User: My target is a bacterial 4Fe-4S dicluster domain-containing protein, or possibly one domain of it.

Target sequence: MATKITEECINCGACEPECPNTAIYEGGVEYELNGEMHPPLSDDIYYIVPEKCTECVGFFDQEQCAAVCPVDCCIPDPDRPETEEVLLERAKQLHPDTEFPDPPPSRFRT

Starting 72-residue minibinder: GYTEYAFLSAREIDEILRAMKREFARMARIYNRLTREGSAEGRRIMREMLGHFRRETELFAFFVRRRAALAQ

The two are predicted to dock like this:
Amino acid sequence: MATKITEECINCGACEPECPNTAIYEGGVEYELNGEMHPPLSDDIYYIVPEKCTECVGFFDQEQCAAVCPVDCCIPDPDRPETEEVLLERAKQLHPDTEFPDPPPSRFRT
Amino acid sequence: GYTEYAFLSAREIDEILRAMKREFARMARIYNRLTREGSAEGRRIMREMLGHFRRETELFAFFVRRRAALAQ
């Protein structure tokens, strides 16, 4: 895990539609996980739900939120290192009907 | 869409992205200072700035996607 959004966020919203896992929410908005709604993780800036973030493993060779952030506030969370294998398994769990290439797109092979 | 940009080279797109990032960085410093100050006038300015950010990020995201497509 996971990418995090830092306090430098300017609330532009560019990152939200780019996430293949629908992991990014506007500040103050409740998030959905496993069919349940949860309190927002931030009131003031966009935020990433860690349980829904795969660092784009499975879909892209580069984290799309970081790629489109004009202020570069989408960065790796140093407190939550995860392996490519864990991130891919999460992607498969989040997208059970998706057929993933072998090998899948991954930032760990760029 | 943005068909007038269809013929830009990867290098030209990279130059545009760098210029846009510099402008965003400048505006972000102002926006984040206003956030910390918390005044009513600051909040009004931030709302105007947010409108500008949202319009400009559509164009920025277009160039990011275009650049990625040229790398393939």

What site does the binder cover?

Expert: Every structure and outcome here is a computed prediction, untested by experiment. Two binder helices lie across a site made largely of loops. Binder Phe24, Tyr31, Phe53 and Phe60 cover a patch formed by target Ile10, Cys12, Val68 and Pro70. Binder Lys21 and Arg65 form salt bridges with target Asp72 and Glu18, respectively.

User: Is the T35K/L50R mutant a downgrade from the start?

Expert: No, it is a large predicted upgrade and becomes the current lead. In binder helix 1, Thr35 has no stable contact, whereas Lys35 reaches target Asp44 to form a salt bridge. In helix 2, Arg50 rests against target Asn11, as leucine does. The new charge pair plausibly helps, but the two changes cannot be credited separately.

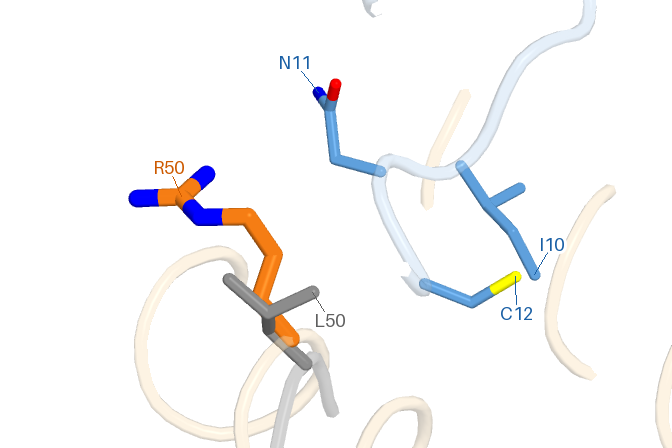
L50R near target Ile10, Asn11 and Cys12, with the old side chain gray, the new one orange and target residues blue. Each close-up shows one of several predicted models, with close polar atoms joined by dashes; the description keeps to bonds found in a majority of the models.

User: Does F60Y improve affinity?

Expert: No, predicted affinity drops. Either ring on helix 2 touches target Val68 and Pro70, and binder Arg54 gains a hydrogen bond to the backbone of target Asn11. The added hydroxyl may be poorly accommodated on this nonpolar patch.

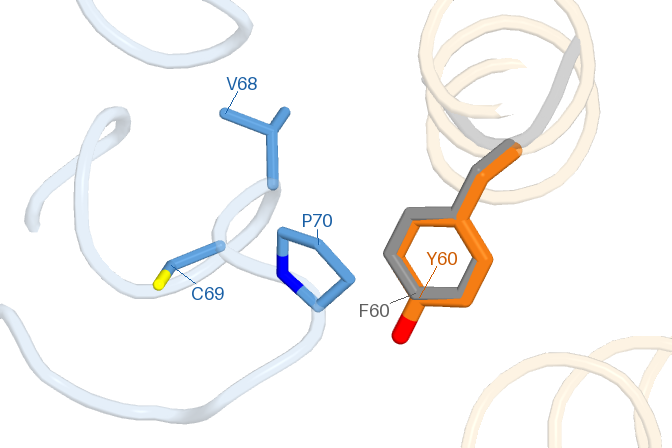
F60Y beside target Val68, Cys69 and Pro70.

User: Does N32H give better affinity than the current lead?

Expert: Yes, modelled affinity is better, and the change is carried forward. On helix 1, Asn32 only grazes target Glu7 and Glu8. His32 lies against Glu8 and Ile10 and hydrogen bonds to the Glu8 backbone. A larger, mostly uncharged side chain may fill this spot better.

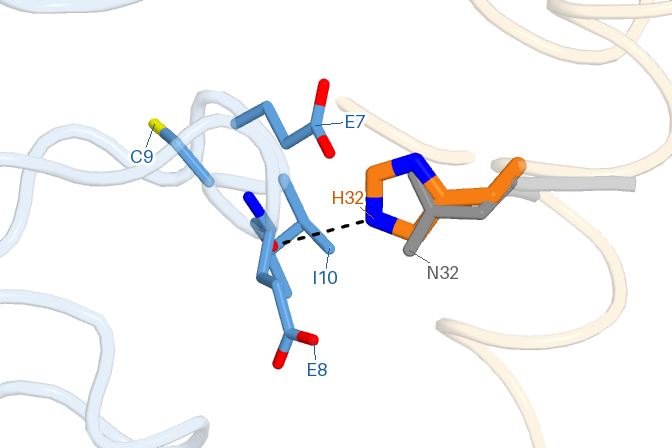
N32H beside target Glu7, Glu8, Cys9 and Ile10.

User: Should I prioritize T3E?

Expert: There is no particular reason to, as predicted binding is about the same. Neither residue at this binder loop position makes a lasting target contact. Binder Arg54 loses its salt bridge to target Glu26 without evident cost. The current lead stays.

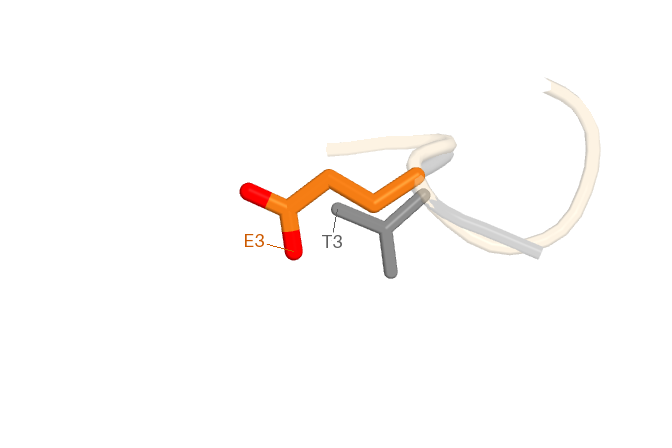
T3E, with no target residue close enough to draw.

User: Does A28I reduce the binder's hold?

Expert: Yes, the predicted hold is greatly reduced. Ala28 on helix 1 just brushes target Ile10 and Val71. The mutant cannot be placed reliably, so its contacts are unknown, but branched isoleucine may be too bulky here.

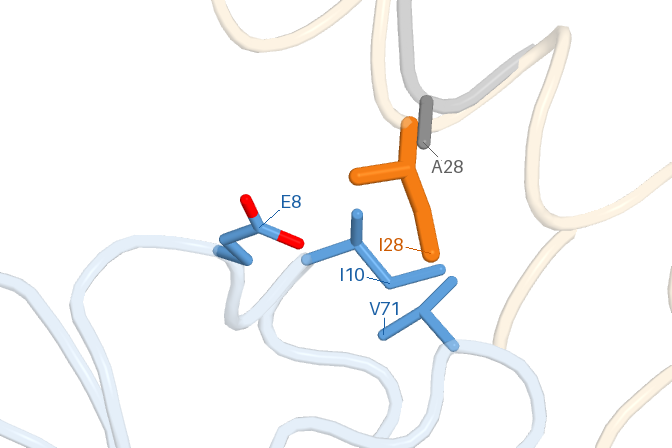
A28I laid onto the earlier design's pose, near target Glu8, Ile10 and Val71.

User: Does binding go down after A28R?

Expert: Yes, computed binding goes down. Binder Arg28 contacts target Ile10 and Val71 more fully than alanine and forms a salt bridge with Glu8, while binder Thr57 picks up target Pro70. Binder His32 gains a hydrogen bond to the target Cys9 backbone but leaves Ile10. Flexible arginine may fit more easily than isoleucine while still crowding its neighbours. Ala28 stays.

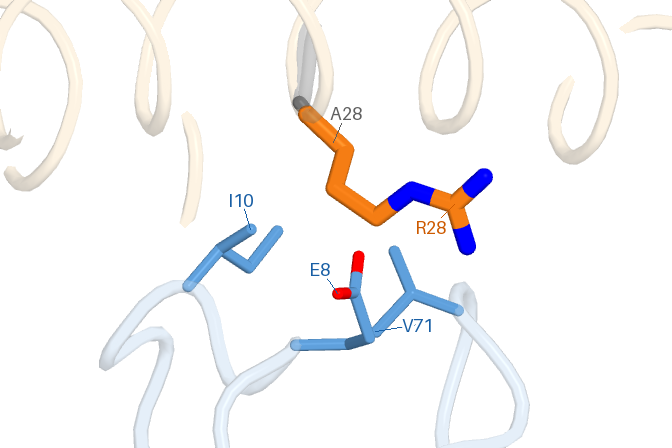
A28R beside target Glu8, Ile10 and Val71.

User: Should K21R/R65E be considered a downgrade?

Expert: Yes, a large predicted downgrade. In the current lead, Lys21 on helix 1 pairs with target Asp72, and Arg65 on helix 2 with target Glu18. The mutant has no dependable bound arrangement. Binder Glu65 could repel Glu18, though this mutant alone cannot apportion the loss.

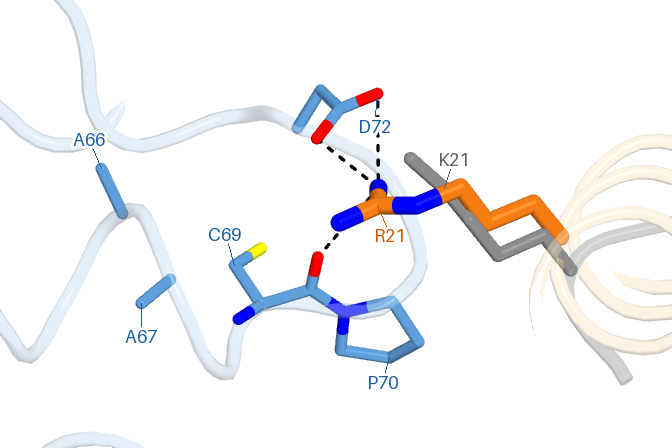
K21R near target Ala67, Pro70 and Asp72.

User: Does H32K improve affinity?

Expert: No, affinity is expected to drop. Binder Lys32 still touches target Glu8 and adds a salt bridge to it, but loses histidine's backbone hydrogen bond and its contact with target Ile10. The charge pair may not repay the cost of restraining lysine and partly removing it from water.

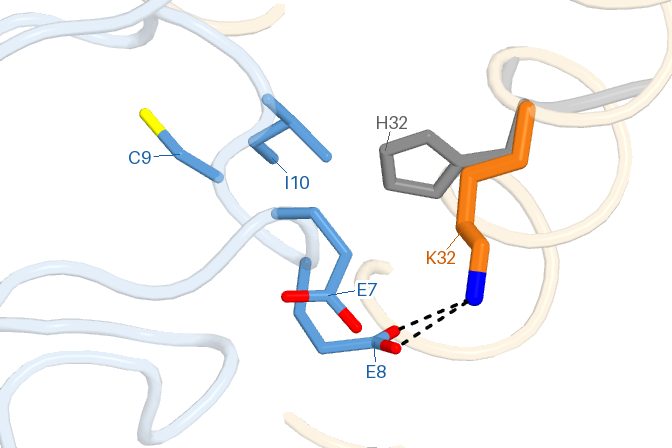
H32K beside target Glu7, Glu8, Cys9 and Ile10.

User: Does F53I give better affinity than the current lead?

Expert: No, predicted affinity is poorer. Both side chains on helix 2 meet target Ile10 and Cys12, but the broad ring probably covers them better. Binder Arg50 also loses contact with target Asn11.

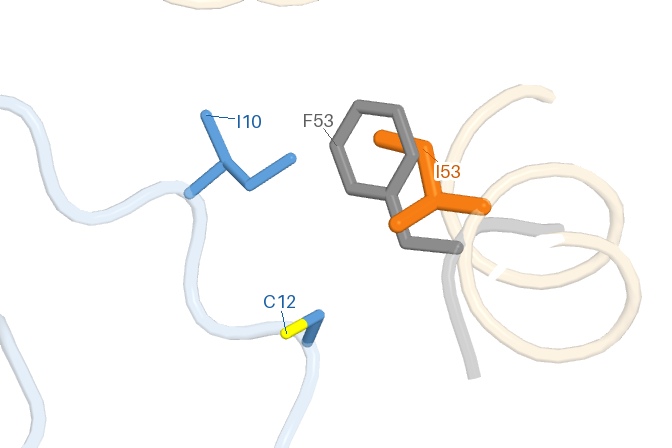
F53I beside target Ile10 and Cys12.

User: Should I prioritize Y31F/T57K?

Expert: No, predicted binding falls sharply. Binder Tyr31 sits against target Ile10 and hydrogen bonds to Asn11, while Thr57 on helix 2 meets target Cys12 and Ala14. The mutant's placement is uncertain. Phenylalanine lacks tyrosine's hydroxyl, and lysine may force bulk and charge into a tight space, so either change or both could be responsible.

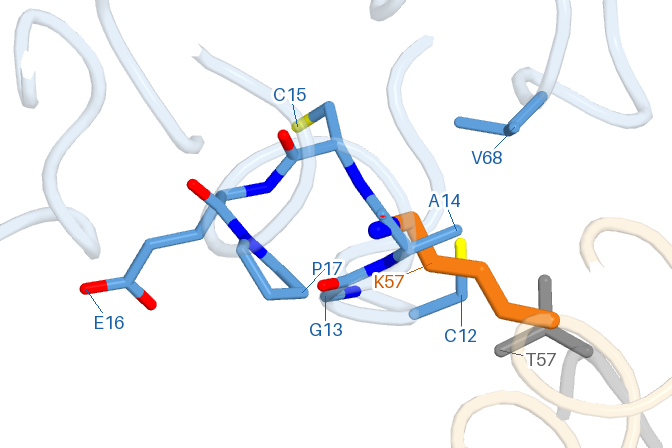
T57K laid onto the earlier design's pose, near target Cys12, Ala14, Glu16 and Val68.

User: Does K21R alone weaken the hold?

Expert: Yes, the modelled hold weakens. Arginine keeps lysine's salt bridge to target Asp72, so the contacts do not explain why. The loss is smaller than with K21R/R65E, suggesting that R65E does additional harm.

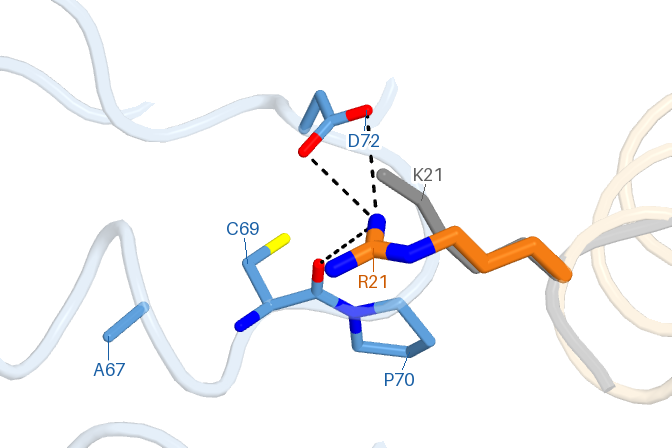
K21R beside target Ala67, Cys69, Pro70 and Asp72.

User: Does binding go down with K21Y?

Expert: Yes, predicted binding goes down steeply. Binder Tyr21 leans on target Pro70, and the salt bridge to Asp72 disappears. Since arginine costs less, positive charge appears valuable here. Lys21 stays.

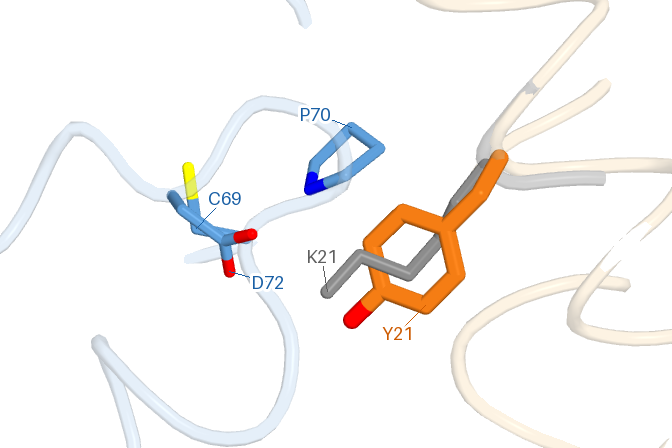
K21Y beside target Cys69, Pro70 and Asp72.

User: Is T57G a downgrade?

Expert: No, it is a predicted upgrade and becomes the current lead. Binder Thr57 presses against target Cys12 and Ala14, whereas Gly57 only skims Ala14. Glycine usually destabilizes a helix, but removing this side chain may let helix 2 settle more comfortably against the target.

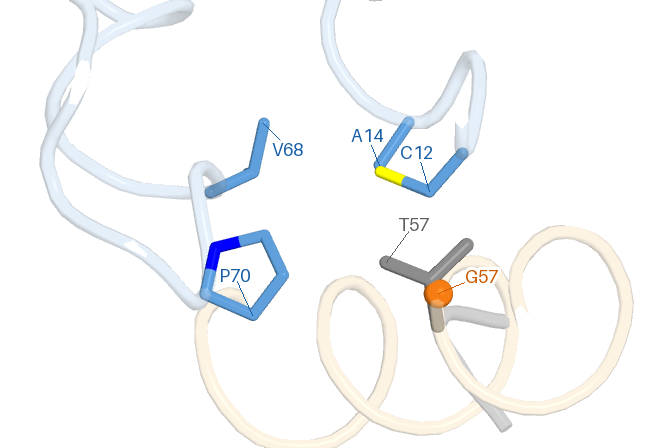
T57G near target Cys12, Ala14, Val68 and Pro70.

User: Does R54V improve affinity?

Expert: No, computed affinity is steady, and the change is not kept. Both residues on helix 2 touch target Cys12. Binder Arg50 gains a salt bridge to target Glu26 and a hydrogen bond to the Asn11 backbone, perhaps offsetting any cost of removing its neighbouring arginine.

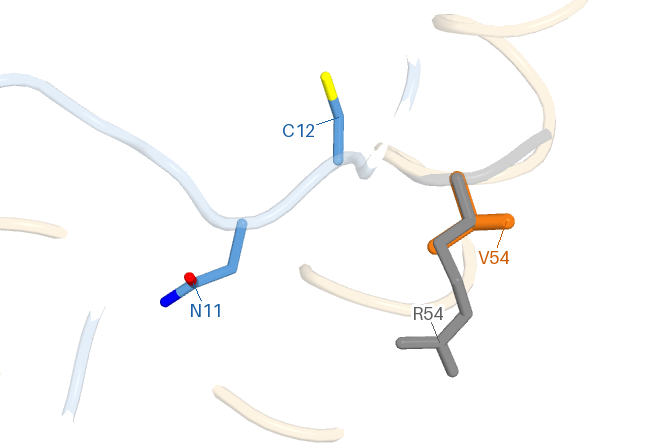
R54V beside target Asn11 and Cys12.

User: Does H32L give better affinity than the current lead?

Expert: No, predicted affinity is about equal, so binder His32 stays. Leucine retains contact with target Glu8 but lacks the backbone hydrogen bond and the Ile10 contact. Those interactions therefore seem dispensable. Taken with asparagine and lysine, this suggests that moderate, uncharged bulk suits the position.

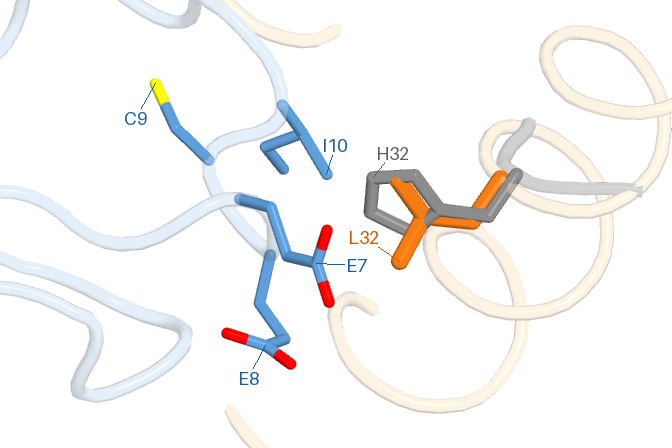
H32L beside target Glu7, Glu8, Cys9 and Ile10.

User: Should I prioritize K21R/L59P?

Expert: No, binding is expected to fall. Binder Arg21 preserves the salt bridge to target Asp72, and neither Leu59 nor Pro59 contacts the target consistently. Proline could distort helix 2, but K21R alone is already unfavorable in an earlier lead, so proline's share is unclear.

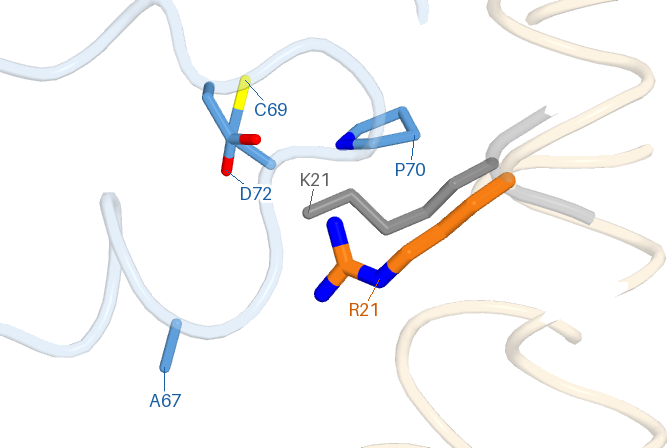
K21R near target Ala67, Cys69, Pro70 and Asp72.

User: Which design is best overall?

Expert: The one carrying N32H/T35K/L50R/T57G. It is predicted to bind far better than the start, with a confidently modelled interface.

Its sequence: GYTEYAFLSAREIDEILRAMKREFARMARIYHRLKREGSAEGRRIMREMRGHFRREGELFAFFVRRRAALAQ

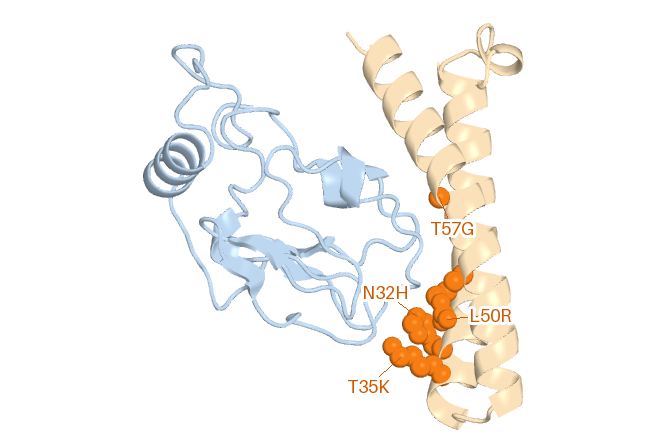
The whole final complex, with the target pale blue, the binder pale orange and side chains that differ from the start as orange spheres.

User: What does this target want from a binder?

Expert: The predictions favor an aromatic core, with binder Phe24, Tyr31, Phe53 and Phe60 covering target Ile10, Cys12, Val68 and Pro70, and Tyr31 also hydrogen bonding to Asn11. Binder Ala61 and Val64 extend that nonpolar surface over target Val68 and Ala67.

Around it, the favored design sets positive charges against target acids: Lys21 with Asp72, Lys35 with Asp44 and Arg65 with Glu18. The evidence for Lys35 is shared with Arg50, which meets target Asn11. Binder position 32 suits histidine or leucine, and position 54 accepts arginine or valine. Positions 28 and 57 do best very small, as alanine and glycine.

The predictions argue against enlarging binder Ala28, replacing Lys21 even with arginine, and placing lysine at 32, isoleucine at 53 or tyrosine at 60. They also disfavor the Y31F/T57K combination and probably a negative charge at 65.